The target is an AraC family ligand binding domain-containing protein from Clostridioides difficile, and the sequence used may be a single domain of it. The site is a patch of strands and neighbouring loops, presenting both hydrophobic and polar groups. The binder is a 76-residue minibinder. All structures and outcomes here are computed rather than measured, with each effect obtained by comparing how well the modelled interfaces rate.

Target sequence: MAIYLEMPKLIHEFPFRSLSNEGKVLTTPHWHKEIEILLITEGVVNLFINDKPMQLKKGEIVIIKGGDIHYILPSPGSERLVFQFDISFFNDLILLNEEKESLINLFSSIKKCSRDWSAKISKSVFDILIDIYNEDLYKIEGYSYAIKGKMYNLIPILYRQIPREIEENTVEYEITLKRY

Starting design: REYVYLNEEQMYLAGEFYLIFLEWFYENNPDATEEEALALYNAAQEILYDYLDTGRSKGLTAEEAFRAVMEEVAAQ

Predicted complex (target, then binder):
Amino acid sequence: MAIYLEMPKLIHEFPFRSLSNEGKVLTTPHWHKEIEILLITEGVVNLFINDKPMQLKKGEIVIIKGGDIHYILPSPGSERLVFQFDISFFNDLILLNEEKESLINLFSSIKKCSRDWSAKISKSVFDILIDIYNEDLYKIEGYSYAIKGKMYNLIPILYRQIPREIEENTVEYEITLKRY
Amino acid sequence: REYVYLNEEQMYLAGEFYLIFLEWFYENNPDATEEEALALYNAAQEILYDYLDTGRSKGLTAEEAFRAVMEEVAAQ
């Protein structure tokens, strides 16, 4: 099966979308430059990211960085929310290339699954994402400002409160040191 | 059983099975719809998950499991 490049249809000035998928959707291996966040609302979702399996349950969240190859096994009875956005969504604040690179590096370095986050932080991110989805779904007057504000609220949480991934070799070294 | 909980080994087998199915299906049905692919896959997946639940998948590669499962699908 060839891995394909997905091109999410995003508005240039507002490169964000959200949608709801049922688990009986056929999802083939693909990648895109946009960051994708999955929030499981019902059942169990069996996901692969760069050929590594991940099983997600109701209430769990995963952040898939740009360029990661991913696919989901058809999972009847499951449901998920999907959030896709480009880093340029934050361009109205990013003043320096260093800040842009820092944000790109942030999404590459955090532990991507909410299972590895504190329960308090997982709930905070969950509530923010649900609010964003509802704003995008209903589009009540002012909704684009609400989405902007809530997306910006996520960024400090990712920087300050979500643990970072440790490279495979680094993880083995840290585990050894902790036992001393 | 409404949801299937797979352990890591079962996840790898199911993932490889899925990729083999997709390649085989579209190679033989290049103009098929996603709905047609999904319908056949759902039938195959039901049998595969029964193999996982009953231990019949032990010792099988994903290719071997695919052949066995699709033979059962064809026999229906």
């Amino acid at each position: 099966m060839a891995i394909y490049l997905e091109m999410p249809k995003l508005i240039h000035e507002f490169p964000f979308r959200s949608l709801s998928n049922e688990g009986k959707v056929l999802t083939t291996p693909h990648w895109h430059k946009e960051i994708e966040i999955l929030l499981i609302t019902e059942g169990v979702v069996n996901l692969f990211i760069n050929d590594k399996p991940m099983q997600l349950k109701k209430g769990e969240i995963v952040i898939i960085k740009g360029g990661d190859i991913h696919y989901i096994l058809p999972s009847p009875g499951s449901e998920r929310l999907v959030f896709q956005f480009d880093i340029s969504f934050f361009n109205d604040l990013i003043l320096l290339n260093e800040e842009k690179e820092s944000l790109i590096n942030l999404f590459s370095s955090i532990k991507k699954c909410s299972r590895d986050w504190s329960a308090k932080i997982s709930k905070s991110v969950f509530d923010i994402l649900i609010d964003i989805y509802n704003e995008d779904l209903y589009k009540i007057e002012g909704y684009s400002y609400a989405i902007k504000g809530k997306m910006y609220n996520l960024i400090p949480i990712l920087y300050r409160q979500i643990p970072r991934e440790i490279e495979e070799n680094t993880v083995e070294y840290e585990i050894t040191l902790k036992r001393y | 059983r409404e949801y299937v909980y797979l352990n890591e080994e079962q996840m790898y087998l199911a993932g490889e099975f899925y990729l083999i199915f997709l390649e085989w299906f579209y190679e033989n049905n290049p103009d098929a719809t996603e709905e047609e692919a999904l319908a056949l896959y759902n039938a195959a997946q039901e049998i595969l998950y029964d193999y996982l639940d009953t231990g019949r998948s032990k010792g099988l590669t994903a290719e071997e499991a695919f052949r066995a499962v699709m033979e059962e699908v064809a026999a229906q």

In the starting model, the binder's N-terminal loop lies against target E42, V44, Q55 and K57. Its first helix runs from target F48 and P53, past Y71, to L26 and M1, while its second helix meets target K24, L26 and P74. Mutations always refer to the binder, and each trial is made from, and compared with, the best design so far.

Trial 1 introduces E2Q/E23D/E34D, and the result is a better predicted binder. In the first helix, E23 rests against target M1; the shorter D23 keeps that contact and adds a hydrogen bond to the M1 backbone. In the second helix, D34 settles against target L26, which E34 only grazes. Loop residue Q2 loses the faint contact that E2 makes with target P76. The shorter acids may fit their surroundings more closely, although no mutation is tested alone. All three are carried forward.

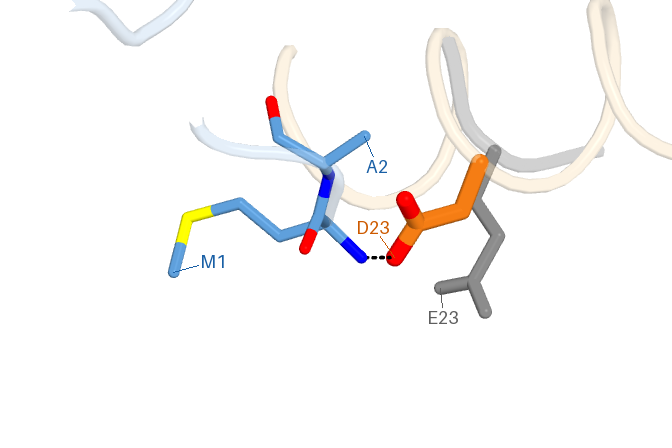
E23D near target M1 and A2, with the old side chain in gray, the new one in orange and target residues in blue, as in all close-ups. Dashes in these pictures mark polar contacts in a single prediction; some don't hold up in repeat predictions, and the text doesn't count them.

Trial 2, M11R/G15A/L22K, is predicted to be severely damaging. All three positions belong to the first helix: M11 lies across target N46, F48 and P53, G15 skims target F48, Y71 and L73, and L22 touches target T28. The variant cannot be placed reliably on the target, so its contacts are unknown. Exchanging hydrophobic side chains for charged ones could be costly, as could adding a methyl group where the helix passes close to aromatic rings.

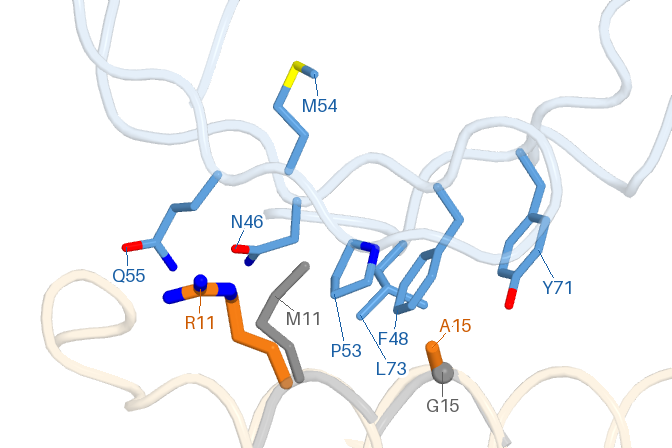
M11R and G15A, with the variant laid onto the earlier design's pose, beside target N46, F48, P53, Y71 and L73.

In trial 3, L6F/L19I/L22W underperforms in silico by a wide margin. Beforehand, loop residue L6 forms a backbone hydrogen bond to target Q55, L19 sits against target M1, P29 and Y71, and L22 meets target T28. Afterwards, the model finds no dependable binding arrangement. Since the replacements are all hydrophobic, the difficulty may be one of shape: phenylalanine and tryptophan are bulkier than leucine, and isoleucine branches nearer the backbone.

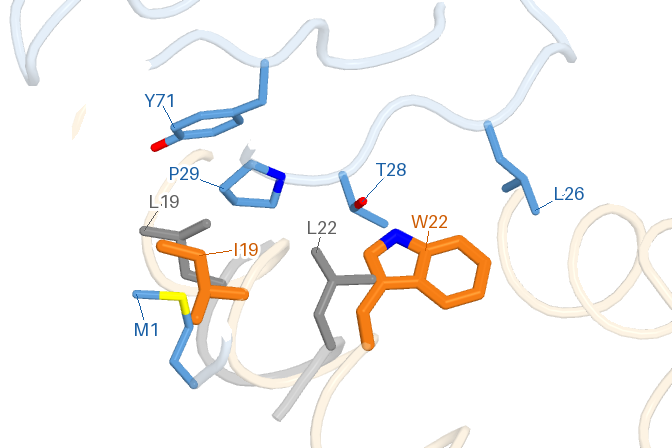
L22W and L19I beside target M1, L26, T28, P29 and Y71.

Trial 4 tests Q45I, which is predicted to destabilize the complex greatly. Q45, in the second helix, hydrogen-bonds to the backbone of target P74. Isoleucine cannot donate such a bond and makes no lasting target contact. New contacts elsewhere, binder Y3 with target G77 and binder Y12 with target F48, do not compensate. This single mutation suggests that the glutamine's hydrogen bond is an important anchor.

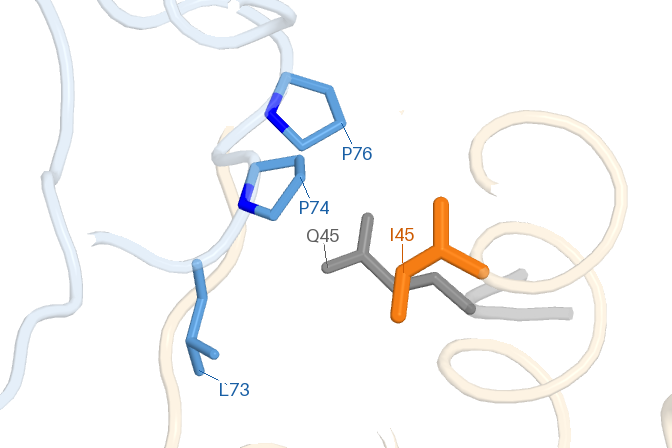
Q45I near target L73, P74 and P76.

With G15M/Y18W/L38W, the design in trial 5 is far less likely to bind, by the model. Y18, in the first helix, nestles among target L26, Y71, L73 and P74 and hydrogen-bonds to the T27 backbone. G15 lies a helical turn away, and L38 in the second helix meets target K24, V25 and P74. No reliable complex emerges for the variant. Every mutation adds bulk, and tryptophan also lacks the tyrosine hydroxyl, so crowding and a lost hydrogen bond are both plausible causes.

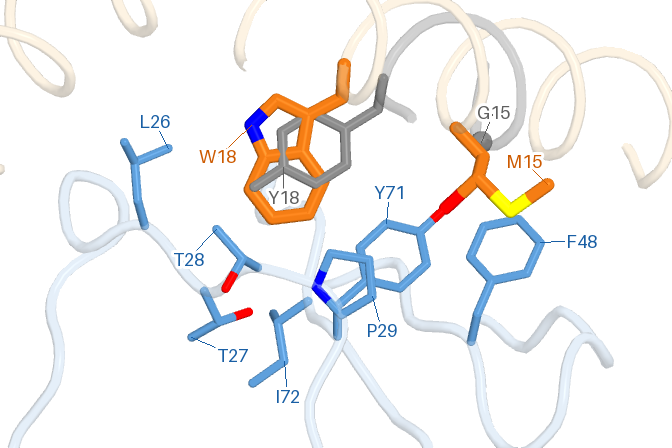
Y18W and G15M beside target L26, T27, P29, F48 and Y71.

The Y12I/T33S/Y41F combination in trial 6 is predicted to be tolerated, with essentially no change. I12 in the first helix retains the contact of Y12 with target P53, and F41 in the second retains that of Y41 with target P74. Loop position 33 has no stable target contact with either side chain, while binder M11 extends its reach to target M54 and Q55. Both prolines appear content with a nonpolar partner that lacks a hydroxyl. The mutations are not kept.

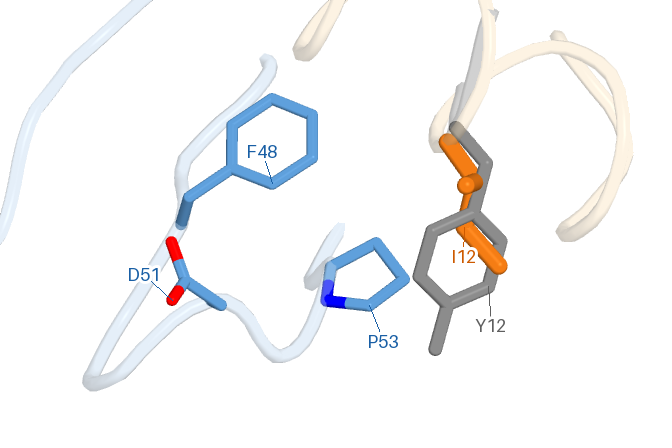
Y12I beside target F48, D51 and P53.

Trial 7, Y26I/D34M/L38Y, yields a poorer predicted binder. Y38 touches target K24 and L26 but loses the contacts that L38 makes with target V25 and P74. M34 stays against target L26, as D34 does. Binder position 26, in the first helix, trades a glancing contact with target L26 for one with target M1, and binder Y12 picks up target F48. The flat ring at 38 may fit less well than leucine, but the other mutations could contribute.

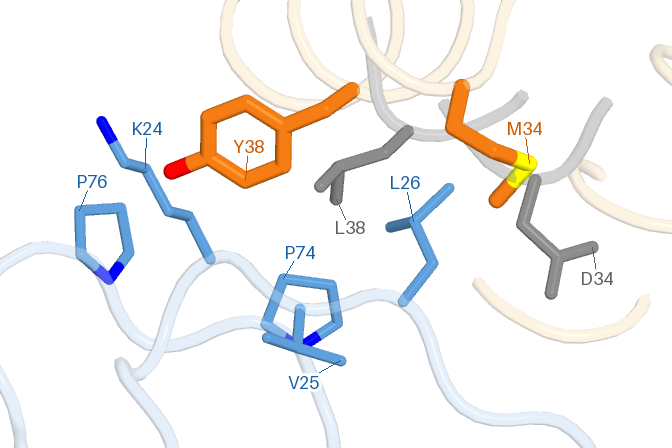
L38Y and D34M beside target K24, V25, L26, P74 and P76.

In trial 8, V4P performs about as well in silico as the best design so far. V4, in the N-terminal loop, brushes target V44, N46 and Q55, whereas P4 brushes only Q55. Binder Y5 also loses target V44, and binder L19 loses target M1. The loop seems able to accept proline's restricted backbone at this peripheral position. Valine is retained.

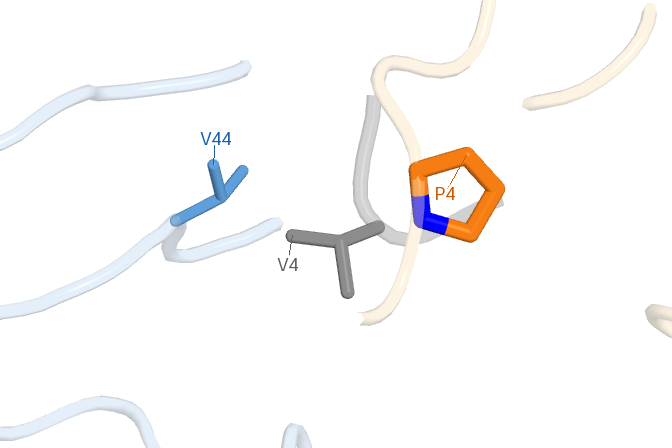
V4P near target V44.

Trial 9 combines Y12L/Y18R/L38F and is predicted to be highly damaging. The original residues engage target P53 (from Y12), the pocket around target Y71 (from Y18) and target K24, V25 and P74 (from L38). The variant's position on the target is too uncertain to assign contacts. Arginine puts a charge into largely hydrophobic surroundings and phenylalanine enlarges position 38, either of which might explain the loss.

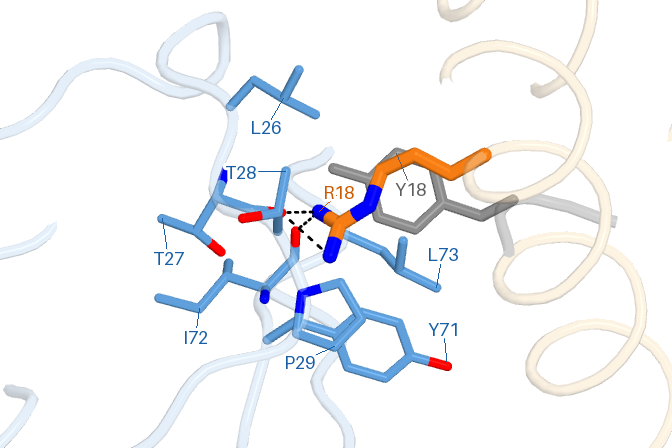
Y18R among target L26, T27, P29, Y71 and L73.

L19A alone, in trial 10, gives a much poorer predicted binder. L19 reaches from the first helix to target M1, P29 and Y71, and with alanine in its place the model no longer settles on a binding mode. Alanine suits helices well, so the likelier explanation is the loss of hydrophobic bulk against the target's proline and tyrosine rings.

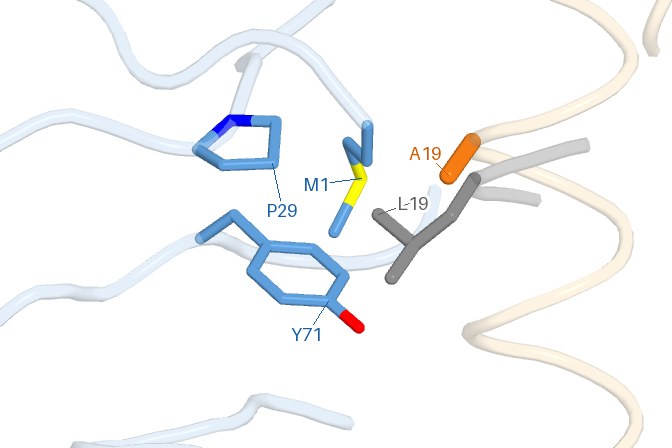
L19A beside target M1, P29 and Y71.

Trial 11 tests N42L, which is predicted to stabilize the complex. N42, in the second helix, makes only slight contact with target P74. L42 instead rests against target K24 and P76. A proline ring and the aliphatic stem of a lysine both offer nonpolar surface, which leucine probably covers better than a small polar amide does. N42L is carried forward.

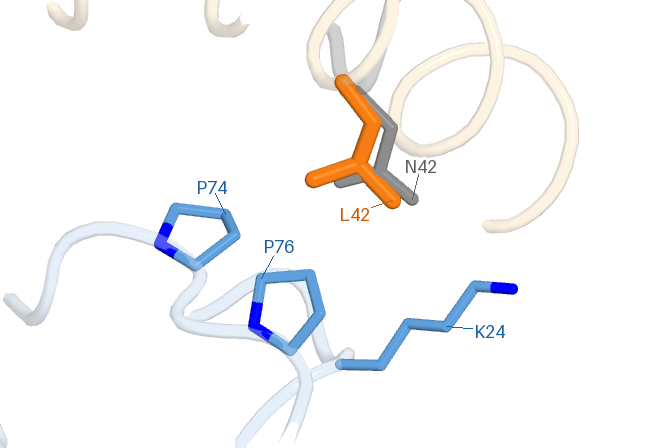
N42L beside target K24, P74 and P76.

In trial 12, R1K/L38A/Q76R is less likely to bind, by the model. L38 spans target K24, V25, L26 and P74, but A38 reaches only L26, and the neighbouring binder L42 loses target K24. At the binder's ends, position 1 shifts a faint contact from target P76 to G77, and position 76 stays clear of the target. Reduced packing at 38 is the most apparent explanation, though it is not isolated.

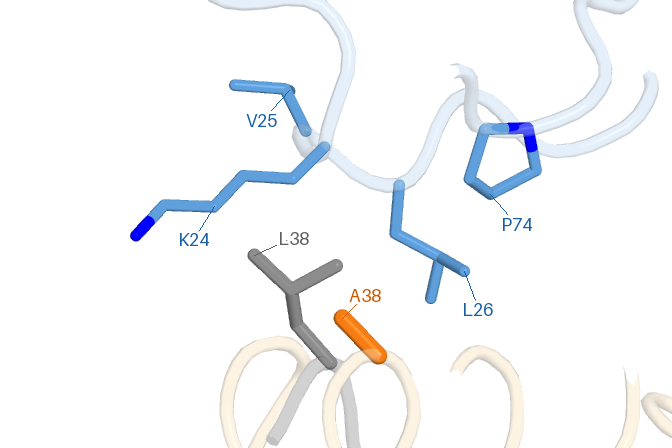
L38A beside target K24, V25, L26 and P74.

Trial 13, M11L/D23Q/Y49R, heavily underperforms in silico. L11 keeps target N46 and P53 but loses F48 and M54, which methionine reaches. Q23 gives up the hydrogen bond to target M1 and hardly meets that residue, while R49 in the second helix loses the light contact of Y49 with target L73. The N-terminal loop is also affected: binder Y3 gains target L73, but Y5 leaves target V44 and K57, and L6 loses its backbone bond to target Q55. The losses are too widespread to assign to one mutation.

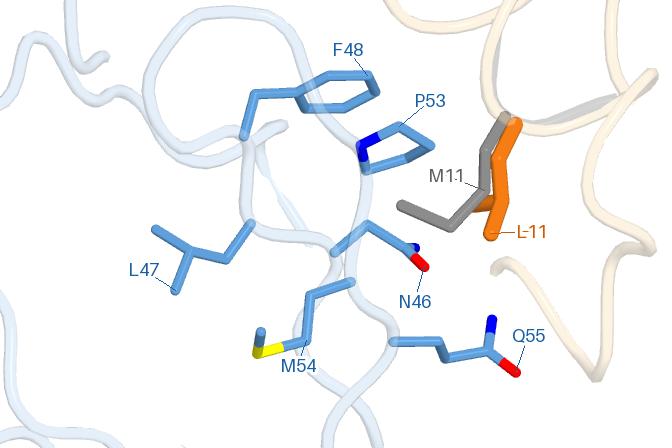
M11L beside target N46, F48, P53, M54 and Q55.

Trial 14 tests Y12I by itself, and predicted binding is about unchanged. The contact with target P53 becomes marginal when isoleucine replaces tyrosine. Together with trial 6, this suggests that the aromatic ring at 12 contributes little. Y12 is retained.

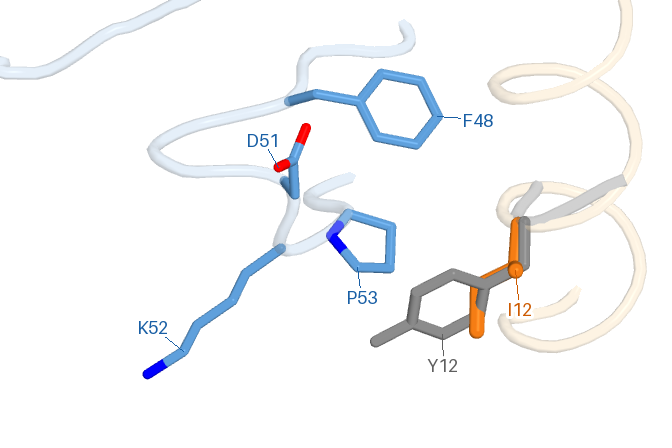
Y12I near target F48, D51, K52 and P53.

G15D/Y18M/Q45M, in trial 15, is predicted to destabilize the complex severely. The mutations remove the side chains that hydrogen-bond to the backbones of target T27 (Y18) and P74 (Q45), and put a charge where G15 passes target F48, Y71 and L73. The model gives no trustworthy placement. The result agrees with trial 4, although any of the three changes could be involved.

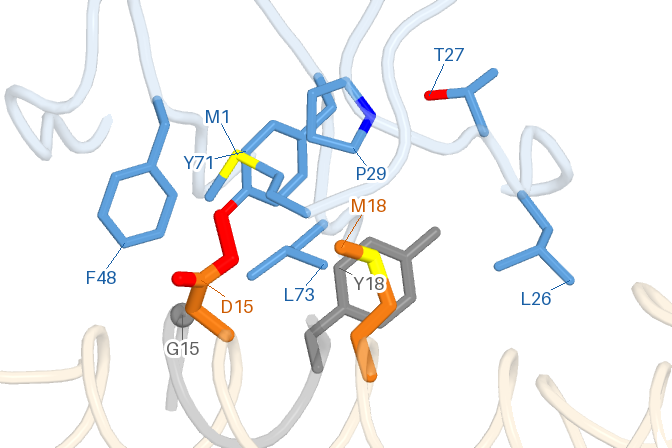
Y18M and G15D beside target L26, T27, F48, Y71 and L73.

In trial 16, S57A is predicted to be tolerated, with no appreciable effect. Neither serine nor alanine at this loop position makes a persistent target contact, which is consistent with the neutral outcome. The mutation is not kept.

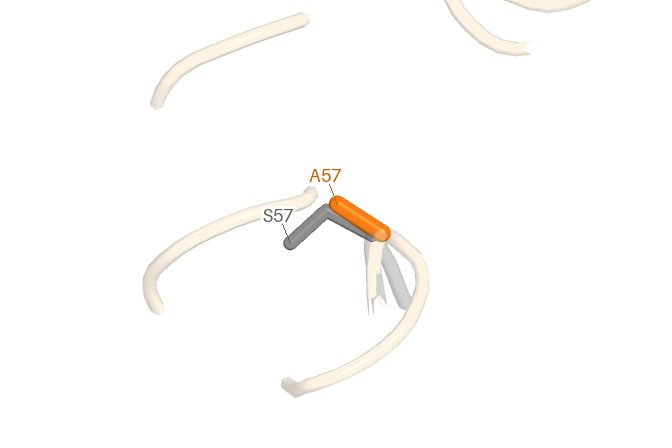
S57A, with no target residue close enough to be drawn.

The best design overall comes from trial 11 and carries E2Q/E23D/E34D/N42L. It is a far better predicted binder than the starting design, and its interface is modelled with confidence.

Final design: RQYVYLNEEQMYLAGEFYLIFLDWFYENNPDATDEEALALYLAAQEILYDYLDTGRSKGLTAEEAFRAVMEEVAAQ

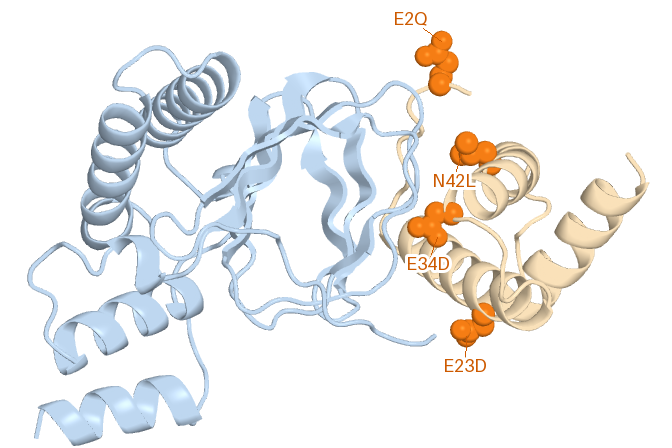
The final complex, with the target in pale blue, the binder in pale orange and the side chains that differ from the start as orange spheres.

Against this target, the predictions favor closely fitted hydrophobic side chains combined with hydrogen bonds to the target backbone. Single mutations give the clearest evidence, supporting leucine at binder position 19 against target P29 and Y71, leucine at 42 against target K24 and P76, and glutamine at 45 for the backbone of target P74. Combined mutations give less direct support for binder M11 over target F48 and P53, glycine at 15, Y18 bonded to target T27, L22 and L38 around target L26, and D23 at target M1. In the final model, binder Y3, Y5 and L6 also hold the N-terminal loop against target E42, V44, K57 and Q55.

Binder positions 4, 12, 33, 41 and 57 accept the substitutions tried. The predictions advise against shrinking L19 or making Q45 nonpolar and, more tentatively, against adding any side chain at 15, replacing Y18, changing the size of L38, or placing charges at 11 and 22.